Side-chain swaps in a nanobody designed against DinB

The target is the bacterial damage-inducible protein DinB: MNTEHFPDYYKNYVQNVPEGHPLDLLDYSLKELLSALMMITEDEASKGYAPGKWSIKDILQHLIDTERIFTYRALAFARGEGQELPGYDHDSYANNAMANYRSLKLLLEELKRLRVCTKDLFASFSEEMLQRKGVANGQTVSVEQLHYIIVGHELHHLKVINEKYEFKYKR

The starting nanobody, numbered sequentially along its chain, is: EVQLVESGGGLVQPGRSLTLSCAASGFTFNAENMGWYRQAPGKQRELVAAIRDDIIFYADSVKGRFTISRDNAKNSIYLQMNSLRPEDTALYYCAAPLKNKEREMYWGQGTQVTVSS

Predicted complex (target, then binder):
């Protein structure tokens, strides 16, 4: 998609987002993520592709955490929040989440339920609310831009999964 | 030894239905996940449908027409294929990942589905 109106900080996430209605794009990115992960075992999901790299469970937990944070920002800006919202340290969150103690099944189920809530939130916003802006992590974004950023962030991690976490199979 | 055996393929006219079956032996059917893949001539093998407990995935090309199901008592999964189209013509494979072995899958030998007038 065209990224020229996005903050530079988010352009790498949104550049590969296809054209489409944002609510449909939320369904699309979840479907693509499920396609990549449905055949992964619990054991495979607990390992990174190399020492020091996030496991699949770490990535899923990060996607869940980030979607919750971005939907909070969207809610706040849609409600006219005037205060700058803080950033967060995603490496610190990942380290403290202990995602490998969770099952892949439960992480996927949580993401699916969260996505329903995210879609309901964005569907509730009027056109005027979608255009409202606020500042988070030093970046000015609109509510509508956050919608595309959620999709782009998920597709970015899906690209990493597909490129680095390749699966082998035997006949 | 783990074996997956597909059945139910055949030649059918467009618009008709088939049910594919996959019987698993050599491991418990409560395996975490199983799926159906297909490979059309000259194409790469693609995931068509998968089931992991109550989480179900369908490829866009089959959503609304195909239904995956599981019968734990029979160690089997099924693919009900309705409203078949010529582009569904492919060799269909049942697959299950190996527990405790990184990035390895058991594959069946495949069952041919041919949809033509």
């Amino acid at each position: 998609m065209n990224t020229e109106h996005f903050p530079d900080y988010y352009k790498n996430y949104v550049q590969n987002v296809p054209e489409g209605h944002p609510l449909d794009l939320l369904d699309y990115s979840l479907k693509e993520l499920l396609s990549a992960l449905m055949m992964i075992t619990e054991d495979e999901a607990s390992k990174g592709y190399a020492p020091g790299k996030w496991s699949i469970k770490d990535i899923l937990q990060h996607l869940i955490d980030t979607e919750r944070i971005f939907t909070y920002r969207a809610l706040a800006f849609a409600r006219g929040e005037g205060q700058e919202l803080p950033g967060y340290d995603h490496d610190s969150y990942a380290n403290n989440a202990m995602a490998n103690y969770r099952s892949l099944k439960l992480l996927l189920e949580e993401l699916k339920r969260l996505r329903v809530c995210t879609k309901d939130l964005f569907a509730s916003f009027s056109e005027e609310m979608l255009q409202r802006k606020g500042v988070a992590n030093g970046q000015t974004v609109s509510v509508e831009q956050l919608h595309y950023i959620i999709v782009g962030h998920e597709l970015h991690h899906l690209k990493v999964i597909n490129e680095k976490y390749e699966f082998k199979y035997k006949r | 030894e783990v074996q997956l055996v597909e059945s139910g393929g055949g030649l059918v006219q467009p618009g008709r239905s088939l049910t594919l079956s996959c019987a698993a032996s050599g491991f418990t059917f409560n395996a975490e996940n199983m799926g159906w893949y297909r490979q059309a001539p000259g194409k790469q093998r693609e995931l068509v449908a998968a089931i992991r407990d109550d989480i179900i995935f369908y490829a866009d090309s089959v959503k609304g027409r195909f239904t995956i199901s599981r019968d734990n008592a029979k160690n089997s999964i099924y693919l009900q294929m309705n409203s078949l189209r010529p582009e569904d013509t492919a060799l269909y494979y049942c697959a299950a990942p190996l527990k405790n072995k990184e990035r390895e899958m058991y594959w069946g030998q495949g069952t041919q589905v041919t949809v033509s007038s």

All structures and outcomes here are computed, not measured, and come from scoring the interfaces of predicted complexes.

The first mutant changes binder Ile55 to Leu in CDR2 and ranks higher. Both side chains lie against target Met38, Leu108 and Lys112, but leucine no longer touches Glu109, and the salt bridge to target Lys105 passes from binder Asp53 to Asp54. Leucine branches farther from the backbone, which may suit this largely nonpolar patch. The mutant becomes the template, the design on which further swaps are made.

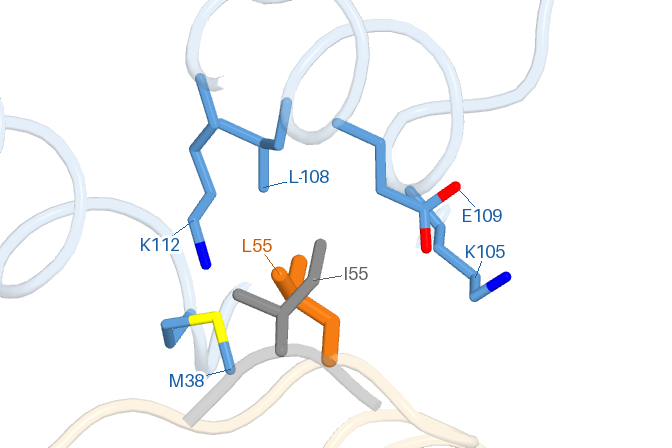
Ile55 to Leu, with the old side chain gray, the new one orange, and target Met38, Lys105, Leu108, Glu109 and Lys112 blue. Dashes in these pictures mark polar contacts in a single prediction; only those that persist from model to model count as bonds in the text.

Swapping Ile56 to Thr and Phe57 to Thr in CDR2, with Pro97 to Ser in CDR3, makes predicted affinity fall sharply. In the template, Phe57 covers target Leu34, Ser35 and Met38, Pro97 rests on target Thr41, and Ile56 is peripheral. The mutant cannot be placed reliably, perhaps because small polar groups replace so much nonpolar surface.

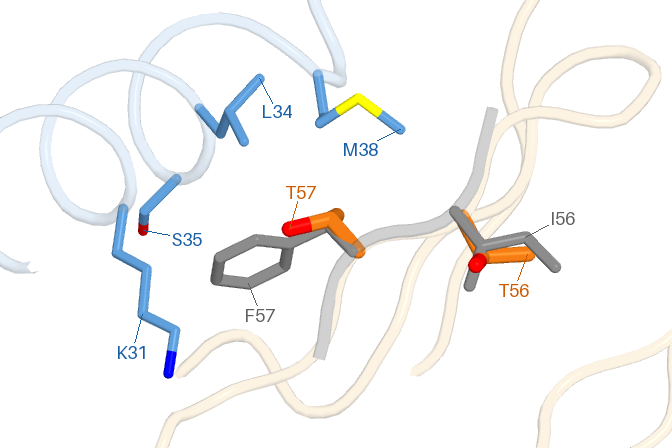
Phe57 to Thr and Ile56 to Thr, overlaid on the template's pose, with target Lys31, Leu34, Ser35 and Met38.

A mutant combining Asn33 to Met in CDR1 with Pro97 to Val and Glu102 to His in CDR3 ranks far lower. Asn33 hydrogen-bonds to the backbone of target Met38, Met39 and Ile40, a role methionine cannot fill. That loss could explain why no dependable binding mode emerges, although the other swaps may contribute.

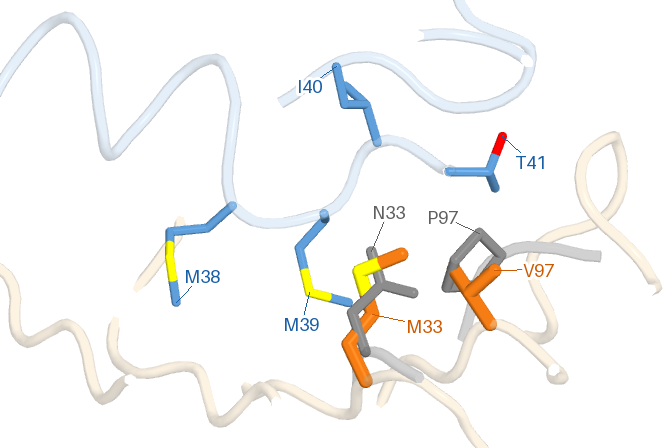
Asn33 to Met and Pro97 to Val beside target Met38, Met39, Ile40 and Thr41.

With Asn33 to Leu, Asp54 to Gln and Glu102 to Trp, the binder is much less likely to bind, by the model. The swaps remove acidic groups near target Glu109 and Glu44, but also the amide that holds the target backbone and the charge that pairs with target Lys105. The pose becomes uncertain, so any relief of repulsion appears insufficient.

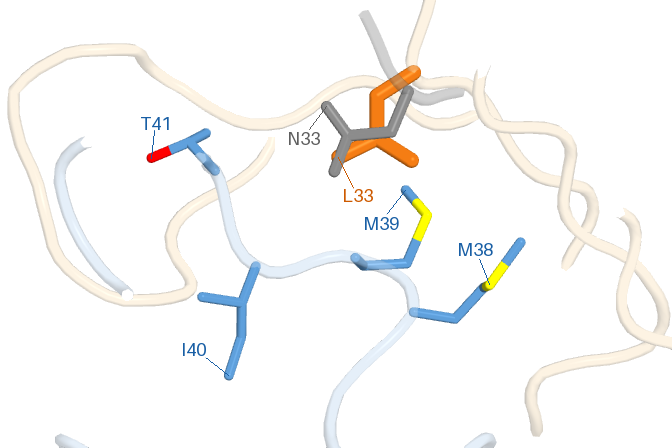
Asn33 to Leu next to the target stretch from Met38 to Thr41.

Changing Met105 to Asp in CDR3 causes a large decrease in predicted affinity. Methionine sits against target Met39 and Tyr169, whereas aspartate leaves both and touches Lys168. The salt bridges of binder Arg52 and Asp54 also disappear. A short, charged side chain is probably a poor match for this hydrophobic site.

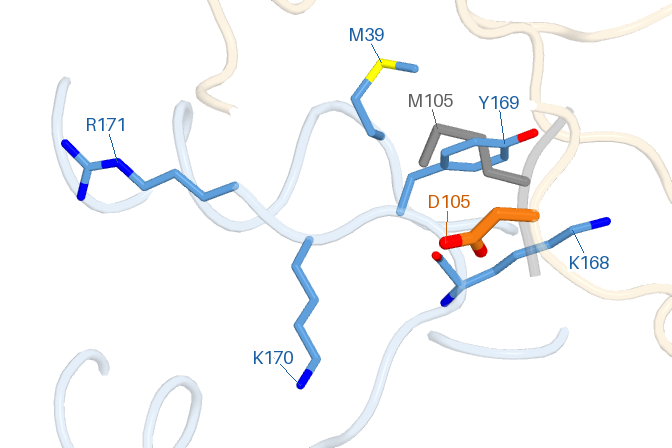
Met105 to Asp with target Met39, Lys168, Tyr169, Lys170 and Arg171.

The swap of Arg52 to Leu in CDR2 raises predicted affinity. Arginine hydrogen-bonds to the backbone of target Met38 and Ile40, pairs with Glu42 and leans on Leu104 and Lys105, while leucine retains only the Lys105 contact. The contacts alone do not explain the gain, though leucine may cost less to strip of water and hold still. This mutant is the new template.

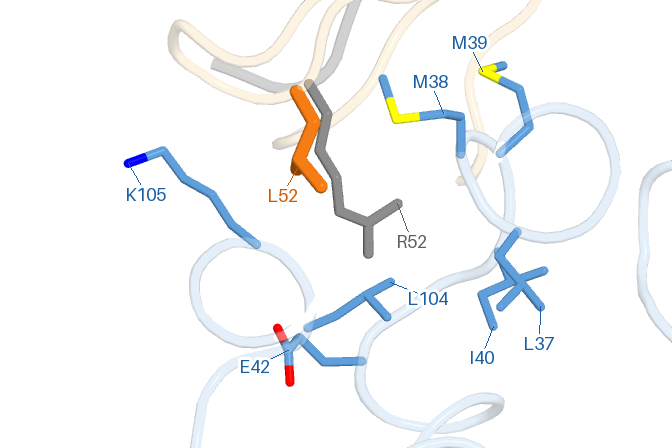
Arg52 to Leu among target Met38, Ile40, Glu42, Leu104 and Lys105.

The mutant carrying Glu104 to Pro in CDR3 is far inferior by the score. Glutamate only grazes target Lys168, but proline meets target Thr41 and the whole binder shifts. Asn33 loses its bond to target Ile40, and Leu52 leaves target Lys105. Proline's constrained backbone may reshape the loop and so disturb distant contacts.

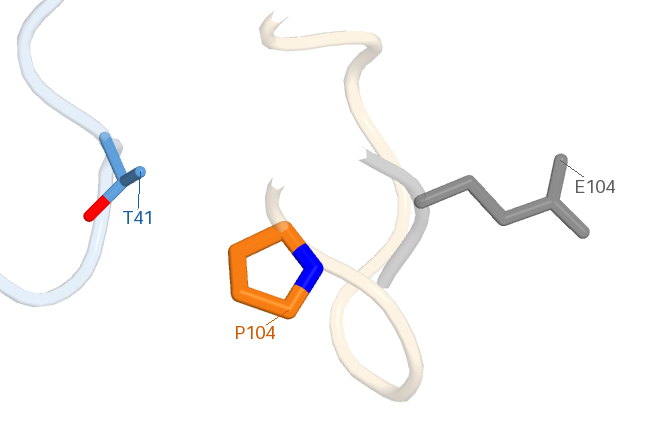
Glu104 to Pro near target Thr41, with the template overlaid on the new pose.

Changing Ala31 to Ile in CDR1 gives a mutant that ranks lower. Neither side chain touches the target consistently, and the contact gained elsewhere, between binder Arg103 and target Glu44, does not account for the decline.

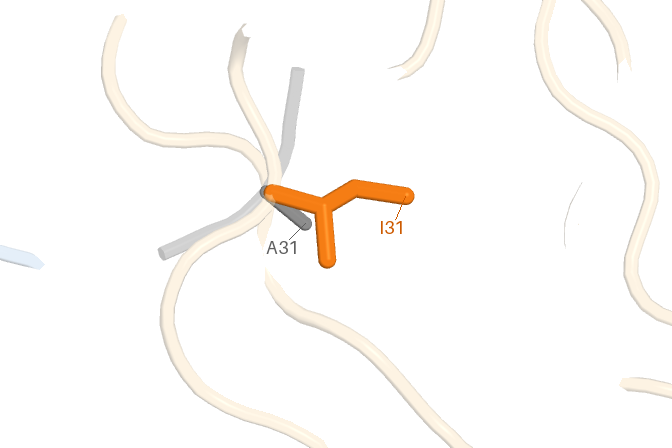
Ala31 to Ile, with no target residue near enough to draw.

With Met105 to Ile, predicted affinity decreases. In this template methionine reaches target Lys168 and Tyr169. Isoleucine keeps Tyr169 and adds a main-chain hydrogen bond to target Lys170, while binder Arg103 gains bonds to target Glu44 and Glu166. The added bonds bring no net benefit, possibly because a side chain branched near the backbone fits less well than flexible methionine.

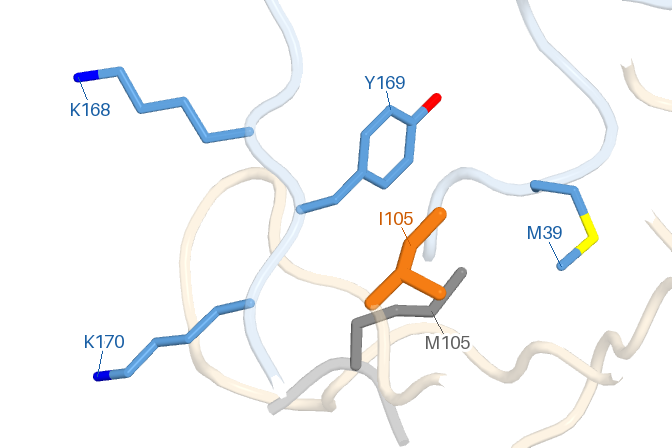
Met105 to Ile beside target Met39, Lys168, Tyr169 and Lys170.

Together, Asn33 to Ala, Glu102 to Pro and Met105 to Leu make the binder far less likely to bind, by the model. No convincing placement is found. In the template, Glu102 and Met105 both engage target Lys168, and Asn33 bonds to the backbone of target Met38 and Ile40, which alanine's methyl group cannot do.

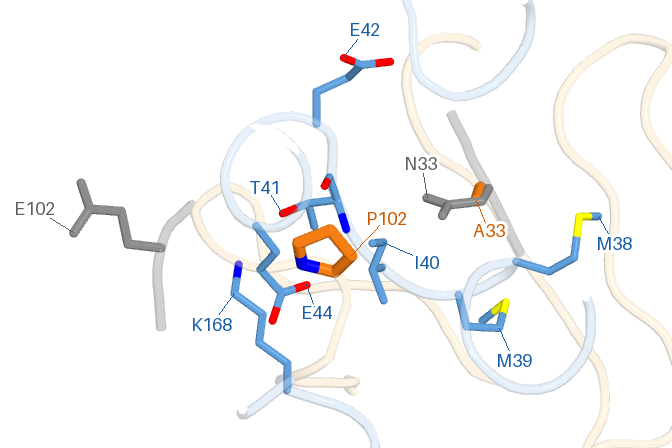
Glu102 to Pro and Asn33 to Ala, overlaid on the template's pose, with target Met38, Ile40, Glu44 and Lys168.

Combining Asp53 to Glu in CDR2 with the same Glu102 to Pro and Met105 to Leu leaves the rank about level, and the template stays. Glu53 still touches target Lys105, Pro102 trades a backbone bond to target Lys168 for contact with Glu44, and Leu105 lies on target Met39 and Tyr169. Since the shared swaps are tolerated here, losing Asn33 is the likely cause of the previous drop.

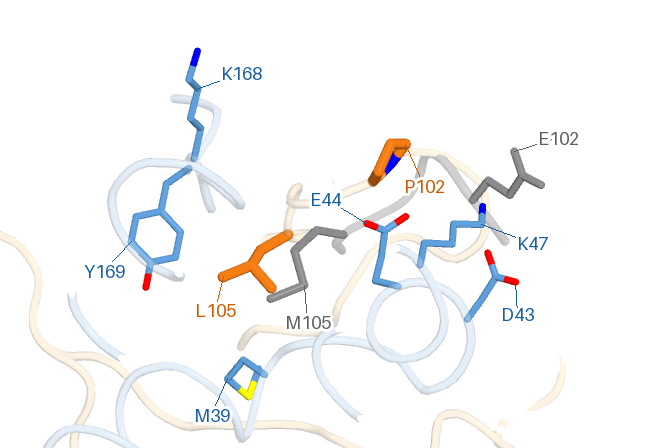
Met105 to Leu and Glu102 to Pro with target Met39, Glu44, Lys168 and Tyr169.

After a swap of Glu104 to Ile, predicted affinity is essentially unchanged, and the swap is not kept. A faint contact with target Lys168 gives way to an equally faint one with Glu44. The charge thus seems dispensable, which suggests that proline's penalty here arises from its backbone geometry.

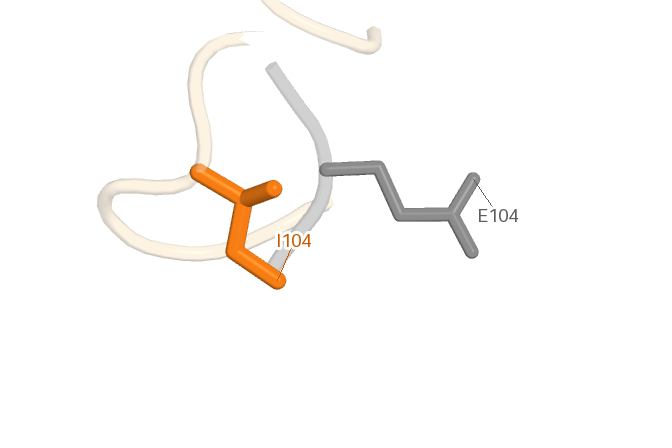
Glu104 to Ile, with no target residue within drawing range.

The Phe57 to Tyr mutant ranks about the same as the template, which retains phenylalanine. Either ring lies along the target helix at Lys31, Leu34 and Ser35 and reaches Met38. The aromatic face apparently does the work, with the hydroxyl adding little.

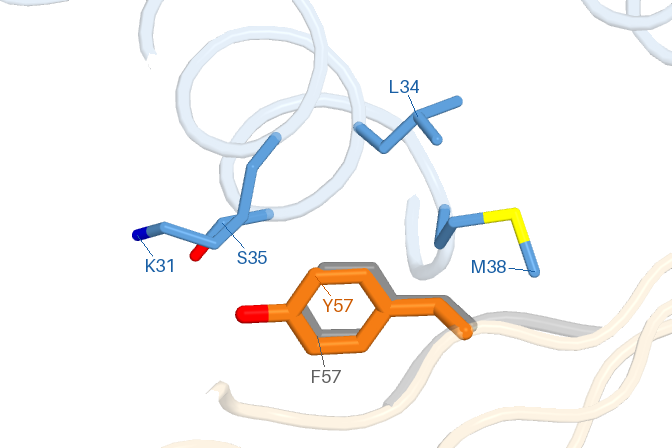
Phe57 to Tyr against target Lys31, Leu34, Ser35 and Met38.

When Asn33 to Ala is joined by Pro97 to Ala and Leu98 to Val in CDR3, predicted affinity falls steeply. Ala33 lacks the hydrogen bonds to target Met38 and Ile40, Ala97 keeps target Met39 but loses Thr41, and position 98 remains marginal. The salt bridge from Asp54 to target Lys105 also goes. The result fits a need for Asn33 without isolating it.

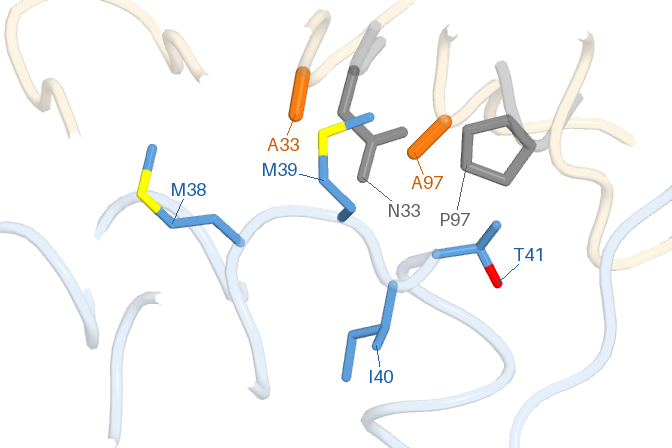
Pro97 to Ala and Asn33 to Ala beside target Met38, Met39, Ile40 and Thr41.

A mutant with Glu32 to Asn and Gly35 to Leu in CDR1, plus Phe57 to Met, ranks far lower. Its position on the target is unresolved, even though a like charge near target Glu42 is gone. Leucine may crowd the space where glycine just reaches target Met39, or methionine may be a poor substitute for the flat ring.

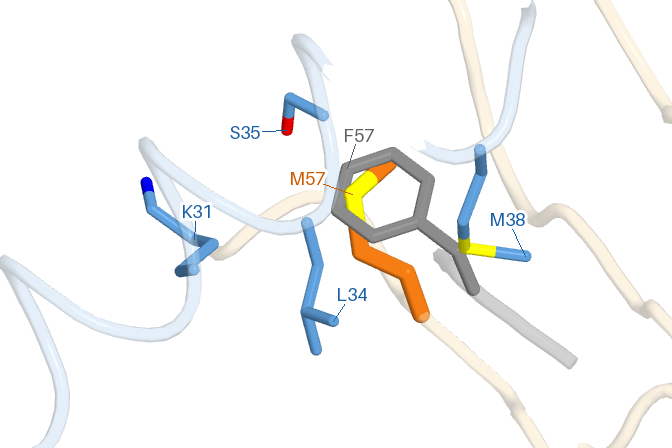
Phe57 to Met with target Lys31, Leu34, Ser35 and Met38.

Swapping binder Met34 to Val in CDR1 is inferior by the score. Both residues only brush target Met39, and Leu52 gains contact with target Leu104, so the interface offers no clear cause. This position usually points into a nanobody's core, where valine might support the loop less well.

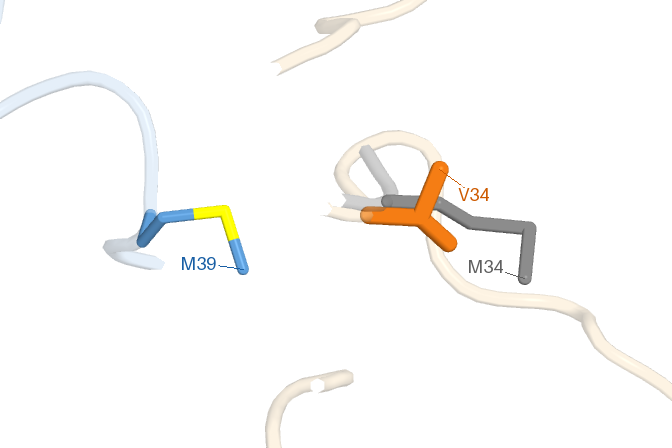
Met34 to Val near target Met39.

With Asp53 to Glu in CDR2 and Lys101 to Ser and Arg103 to Lys in CDR3, predicted affinity increases. Glu53 stays against target Lys105, and Ser101 preserves a backbone hydrogen bond to target Lys168. Lys103 gives up a backbone bond to target Arg171 and only skims Lys168. These contacts do not explain the gain, and no single swap can be credited. All three enter the template.

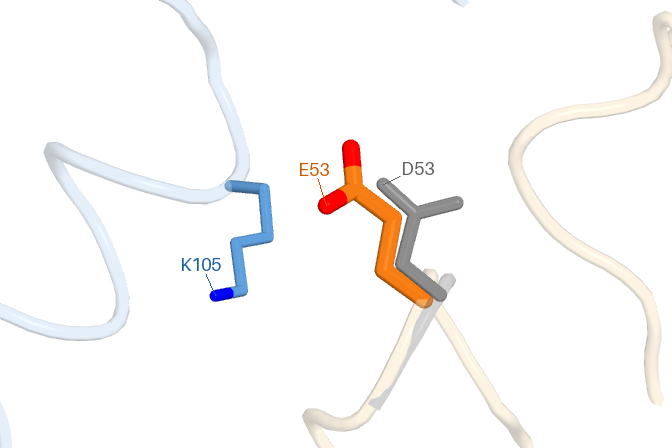
Asp53 to Glu beside target Lys105.

Changing Leu52 to Arg makes the binder less likely to bind, by the model. Arginine recovers its hydrogen bonds to the backbone of target Met38 and Ile40, and Glu53 gains a salt bridge to target Lys105, but leucine's contact with target Leu104 is lost. The preference for leucine holds in both directions, suggesting that these polar bonds do not repay the cost of burying arginine.

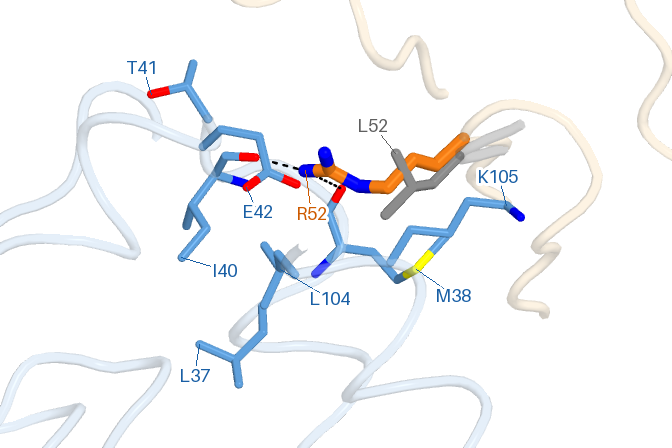
Leu52 to Arg among target Met38, Ile40, Glu42, Leu104 and Lys105.

The best design carries Arg52 to Leu, Asp53 to Glu, Ile55 to Leu, Lys101 to Ser and Arg103 to Lys. It ranks far higher than the starting nanobody, and its interface is predicted with confidence.

Its sequence is: EVQLVESGGGLVQPGRSLTLSCAASGFTFNAENMGWYRQAPGKQRELVAAILEDLIFYADSVKGRFTISRDNAKNSIYLQMNSLRPEDTALYYCAAPLKNSEKEMYWGQGTQVTVSS

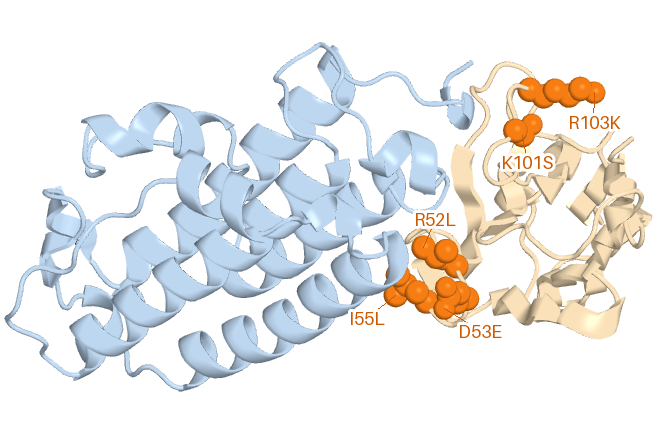
The whole final complex, with the target pale blue, the binder pale orange and the side chains that differ from the start as orange spheres.

Overall, the predictions favor a binder that surrounds target Met38 and Met39 with nonpolar side chains and hydrogen-bonds to the adjoining backbone. Binder Asn33 supplies those bonds, and every mutant lacking it ranks far lower, although each carries other swaps too. Binder Tyr37, Leu47, Ala50 and Pro97 provide much of the cover. Leucine is preferred at position 52, facing target Leu104 and Lys105, and at 55, facing target Met38 and Leu108. Position 57 suits an aromatic ring, either Phe or Tyr, and binder position 105 suits methionine against target Met39 and Tyr169, with leucine tolerated in one combination. Binder Asp54 and Asp60 add salt bridges to target Lys105 and Lys31, though neither is tested alone.

In the binder, the predictions disfavor aspartate or isoleucine at 105, proline at 104, arginine at 52, isoleucine at 31 and valine at 34. Extra hydrogen bonds or salt bridges do not by themselves raise predicted affinity at this site, where the fit of nonpolar side chains appears to matter more.